Side-chain swaps in a minibinder against a tRNA-binding domain

The target is the tRNA-binding domain of Staphylococcus aureus methionine--tRNA ligase: DFDKVEIKAATIIDAEHVKKSDKLLKIQVDLDSEQRQIVSGIAKFYTPDDIIGKKVAVVTNLKPAKLMGQKSEGMILSAEKDGVLTLVSLPSAIPNGAVIK

The starting design is a 94-residue minibinder: SVLEEIRERAVAVARRRYGSEEVVRELRRRVRRAIREHGTLFAVFAAIFRVAGEAEGGVSDDLPDELYDGTVDDLDEPEAANAFVNAFMLFLNQ

Predicted complex (target, then binder):
Amino acid sequence: DFDKVEIKAATIIDAEHVKKSDKLLKIQVDLDSEQRQIVSGIAKFYTPDDIIGKKVAVVTNLKPAKLMGQKSEGMILSAEKDGVLTLVSLPSAIPNGAVIK
Amino acid sequence: SVLEEIRERAVAVARRRYGSEEVVRELRRRVRRAIREHGTLFAVFAAIFRVAGEAEGGVSDDLPDELYDGTVDDLDEPEAANAFVNAFMLFLNQ
């Protein structure tokens, strides 16, 4: 059951394009207690180099999915309006795994 | 709109995969209803998944890889792929 969204701070520690897709990145995030792979549809806005090192907000309590053959274990939050998209980022001082309320 | 674009791309993939105008007609009808009644990607995915499951010979909560992957790559708007992936991840928690 999905009664409450859990969002935590995480650092992107690696990213690369998904084979055969020009829209997906596969992204490794560090949540402190674990590392996860997340597949995100942001490749038209960010290269891997653009996002490595960013501290982002991650929804952590989703069922895993396969997207173009790649496992995704969460969702990186983004904001979008009028063709502008940005990842929801956090100051570097917040520790990985911090709960966002 | 992005929801209508998603409908037509899903129809195109479904036509290639299933080869059935009955499936295509049902997909269009159910997705149009979902757009009208709810106007969310979540409702659109639910309609797509149910029609795909019926066409595959049973009810399925899983989107076939080919239907999903074809749709995400065919979307024109740069931000639509992100919205699609995010809605898909949220839908899977239904």

The site spans strands and loops. Binder helix 5 covers a largely nonpolar surface that includes target L62, A65, L67 and M75, and reaches target G41, I42 and F45. Binder helix 4 meets target L67 and M68, and the loop between the helices runs past target S21 and K23. All structures here are modeled, so every effect on binding should be read as a prediction. Each step is compared with the parent, the best design so far.

The first step combines P78L and M89E, and the result is predicted to bind far worse. Binder P78 had rested on target F45, and binder M89 among target L62, A65, S72 and G74. The variant has no reliable placement. Burying a charge at 89 is a plausible cost, but the swaps cannot be separated.

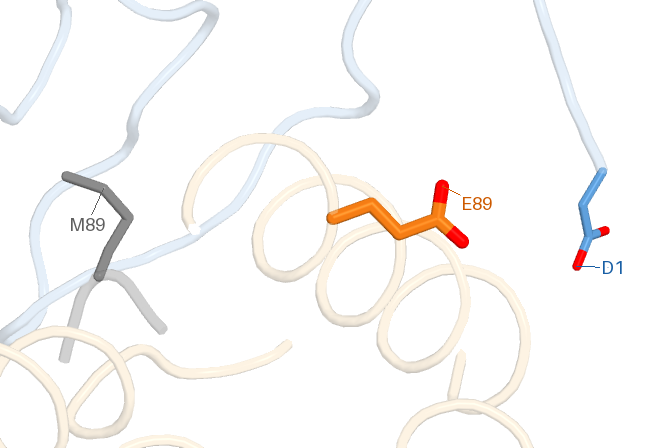
M89E near target D1, with the old binder overlaid on the new pose, the old side chain gray, the new one orange and the target blue. In every panel, a dashed line is a polar contact in that particular model; the text counts only contacts that most of the models share.

M89V is expected to make a far weaker binder. No dependable complex emerges, perhaps because short, branched valine cannot span the patch that methionine covers.

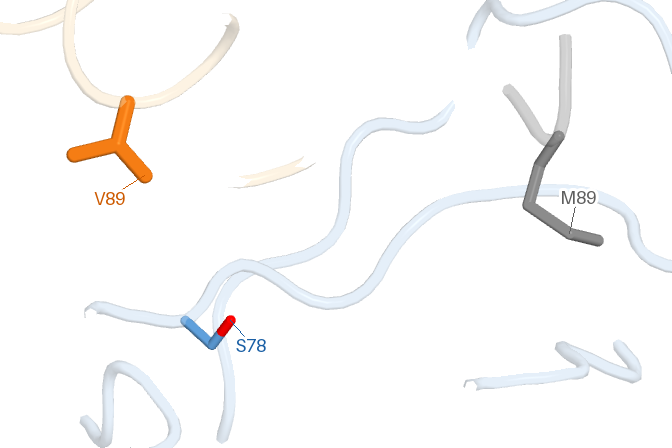
M89V near target S78, with the old binder overlaid on the new pose.

With D73M, the design is predicted to bind far worse. In the parent, loop residue D73 hydrogen-bonds to target S21 and, through its backbone, to target K23. Methionine cannot replace the carboxylate's bond, which may be why the binding mode becomes uncertain.

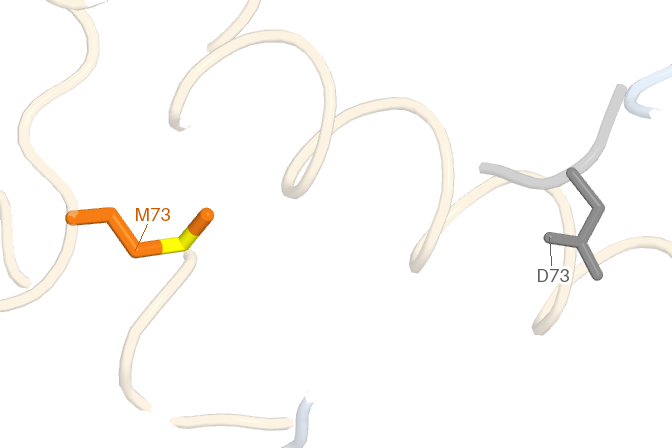
D73M, with the old binder overlaid on the new pose and no target residue nearby.

N82Q is expected to give a much weaker binder. Binder N82, in helix 5, fits against target G41, I42 and L85, shares a backbone hydrogen bond with that glycine, and bonds to target S78. An extra methylene probably pushes the amide out of register, though the new contacts are unresolved.

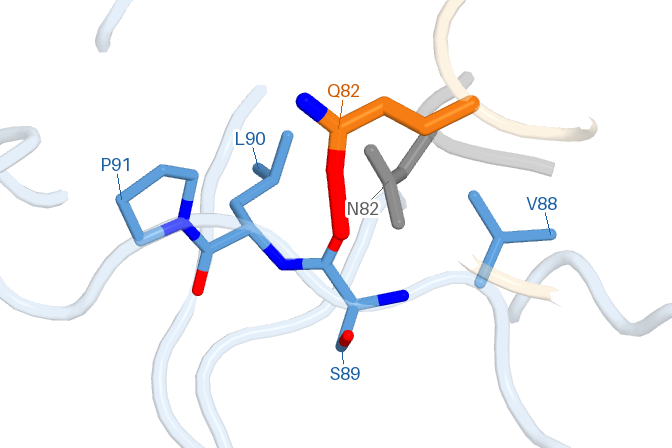
N82Q near target V88, S89, L90 and P91, with the old binder overlaid.

N93A is predicted to bind about as well as the parent and is not kept. Near the end of helix 5, alanine still touches target L62 but gives up asparagine's packing and hydrogen bond with target K63. Those contacts appear dispensable here.

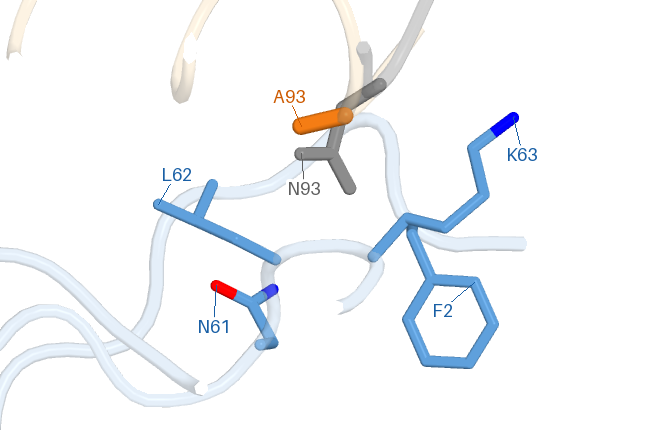
N93A with target F2, N61, L62 and K63.

The D69E variant is predicted to bind far worse. Binder D69, in helix 4, lies against target M68 and hydrogen-bonds to its backbone. The longer glutamate may miss that bond, but there is no trustworthy pose to confirm this.

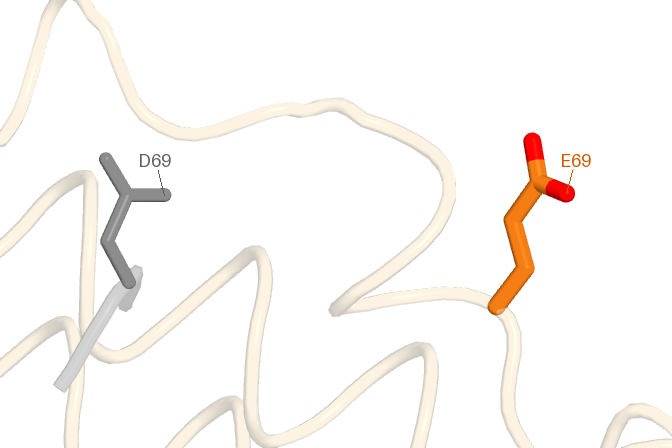
D69E, with the old binder overlaid and no target residue close enough to draw.

N82W is expected to be a far weaker binder, with no settled position on the target. The indole is probably too large for asparagine's niche by target G41 and S78, where even glutamine fares badly.

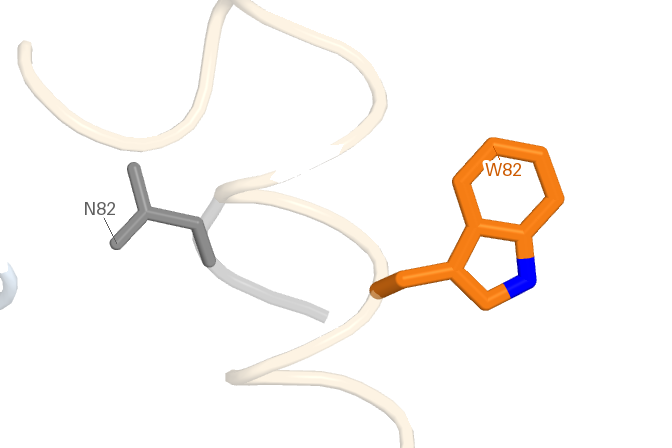
N82W, with the old binder overlaid and no target residue in range.

After L92Y, the design is predicted to bind much worse. Leucine, late in helix 5, had touched target A65. Tyrosine's long phenol group may not fit there, although the model is too uncertain to show a clash.

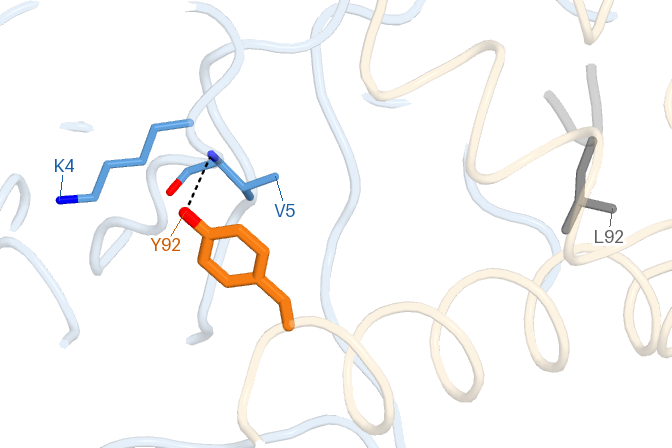
L92Y near target K4 and V5, with the old binder overlaid.

D73T yields what is expected to be a far weaker binder, and it cannot be placed reliably. Threonine can form hydrogen bonds, but its neutral hydroxyl seems a poor substitute for the carboxylate facing target S21.

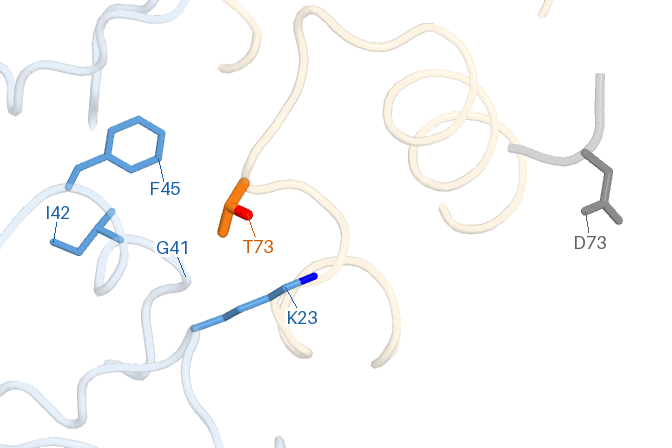
D73T near target K23, G41, I42 and F45, with the old binder overlaid.

Together, D69E and N82E are predicted to bind far worse. Both lengthen residues that made hydrogen bonds, to target M68 and S78 respectively, and no clear pose remains. D69E is already damaging alone, so the cost of N82E is unknown.

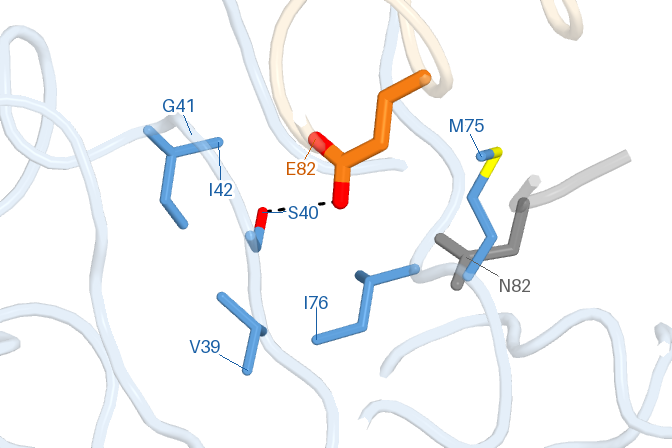
N82E near target V39, S40, G41, I42, M75 and I76, with the old binder overlaid.

D73L is expected to produce a far weaker binder. Its placement is doubtful, but like methionine, leucine offers nothing to replace aspartate's bond to target S21.

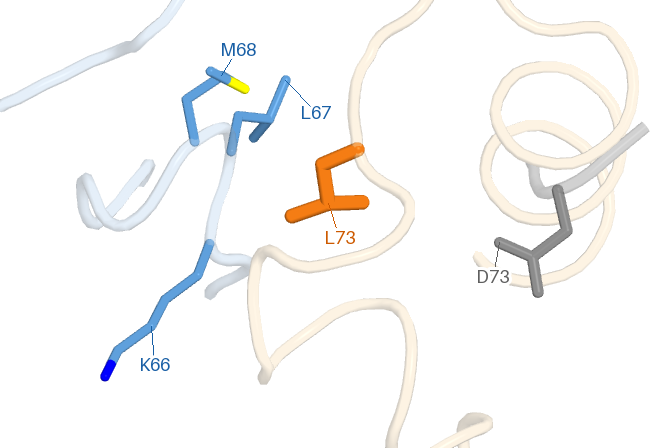
D73L near target K66, L67 and M68, with the old binder overlaid.

Pairing D69E with L92H gives a design predicted to bind far better, and it becomes the parent. Binder E69 still touches target M68 but loses the hydrogen bond. Binder H92 keeps leucine's contact with target A65, adds packing against target K63 and bonds to that lysine's backbone. Elsewhere, binder D61, D62 and L63 engage target K66, partly backbone to backbone, while binder Y68 leaves target L67. Since D69E alone fares badly, L92H makes the difference in this background, though it is never tried alone. Imidazole plausibly supplies a polar group that leucine lacks, at a shorter reach than tyrosine's.

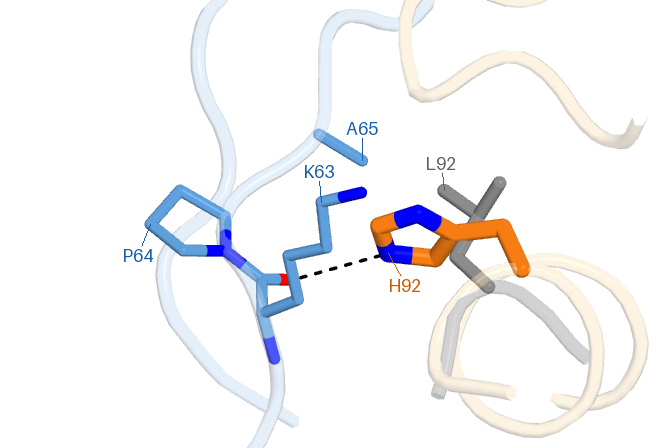
L92H with target K63, P64 and A65.

On this parent, M89I is predicted to bind far worse. Methionine reaches target L62, A65 and S72, whereas isoleucine reaches only the first, and binder residues 61 to 63 release target K66. Together with the valine result, this suggests that the patch needs length and flexibility as well as hydrophobicity.

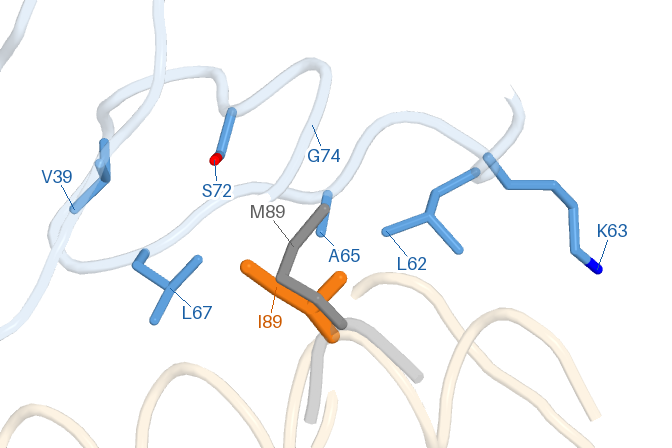
M89I with target V39, L62, K63, A65, L67, S72 and G74.

D73K is expected to make a stronger binder and is carried forward. In this parent, binder D73 no longer bonds to target S21 and sits near the like charge of target D22. Lysine keeps the backbone bond to target K23 and presumably relieves the repulsion. The earlier swaps at 73 had a hydrogen bond to lose, which may explain the contrast. Binder E79 also gains a bond to the backbone of target G83 and binder F84 meets target L67, while binder residues 61 to 63 let go of target K66.

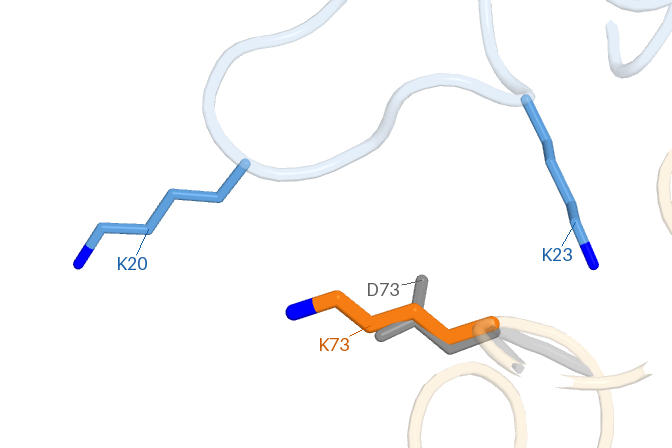
D73K with target K20 and K23.

P64G is predicted to bind slightly better and joins the parent. In helix 4, proline only grazes target K66 and L67, and glycine grazes only the latter, so any benefit is probably indirect. A freer backbone may help binder D61, which now lies against target A65 and K66 and bonds to the lysine's backbone. In exchange, binder H92 loses a bond to the backbone of target P64, and binder N93 its packing against target K63.

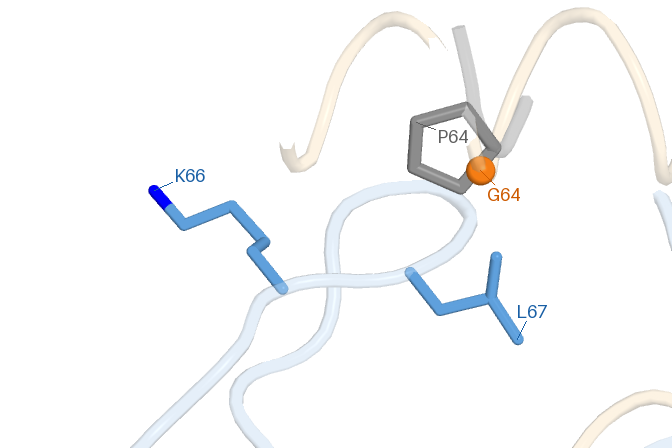
P64G with target K66 and L67.

The combination of Y68V and L75D is expected to be a weaker binder. Binder Y68 had bonded to target S21 and touched target L24 and M68, while valine touches target L67 and M68. Binder D75 merely brushes target K44. The backbone bonds from binder positions 72, 73 and 75 to target K23 disappear, and a new salt bridge from binder D74 to that lysine apparently does not compensate. Neither swap can be blamed alone.

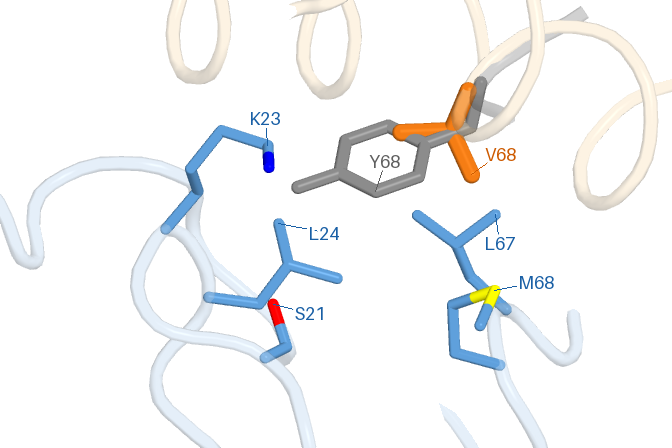
Y68V with target S21, K23, L24, L67 and M68.

Q94Y leaves predicted binding essentially unchanged, and the parent stays. The binder's terminal glutamine only skims target K63, and tyrosine finds no lasting partner. Packing shifts elsewhere have no evident net effect.

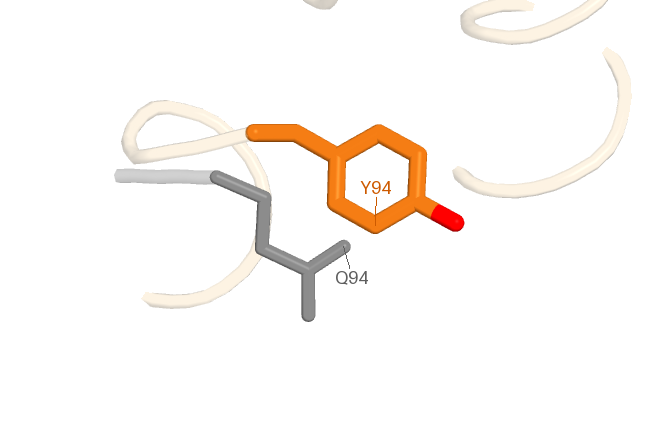
Q94Y, with no target residue close enough to draw.

The best design of the series carries P64G, D69E, D73K and L92H, has a confidently modeled interface, and is predicted to bind far better than the start: SVLEEIRERAVAVARRRYGSEEVVRELRRRVRRAIREHGTLFAVFAAIFRVAGEAEGGVSDDLGDELYEGTVKDLDEPEAANAFVNAFMLFHNQ

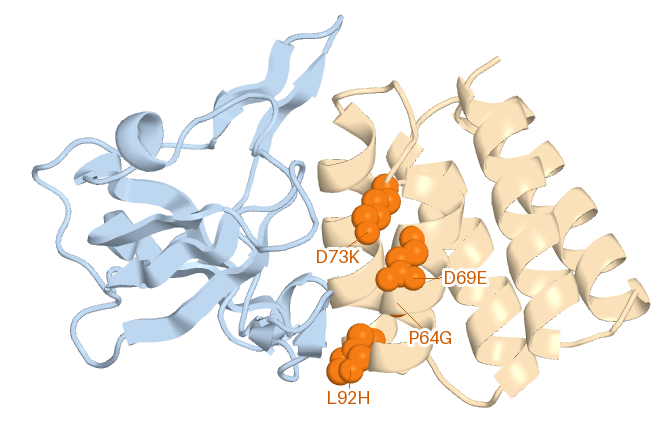
The final complex, with the target pale blue, the binder pale orange and side chains that differ from the start as orange spheres.

The predictions favor a binder anchored by helix 5, with compact asparagine at 82 beside target G41 and S78, and unbranched methionine at 89 across target L62, A65 and S72. Nonpolar binder residues F84, V85 and F88 cover target L67, and binder L90 covers target M75. Histidine at 92 suits target K63 and A65, at least alongside glutamate at 69. The binder loop does best with its backbone bonds to target K23 intact and with lysine at 73 once that position lies near target D22. Glycine at 64 helps slightly, and positions 93 and 94 tolerate the swaps tried.

The predictions disfavor larger residues at binder position 82, branched ones at 89, tyrosine at 92, and Y68V combined with L75D. In the starting context, they also argue against D69E alone and against neutral replacements for the aspartate at 73 that bonds to target S21.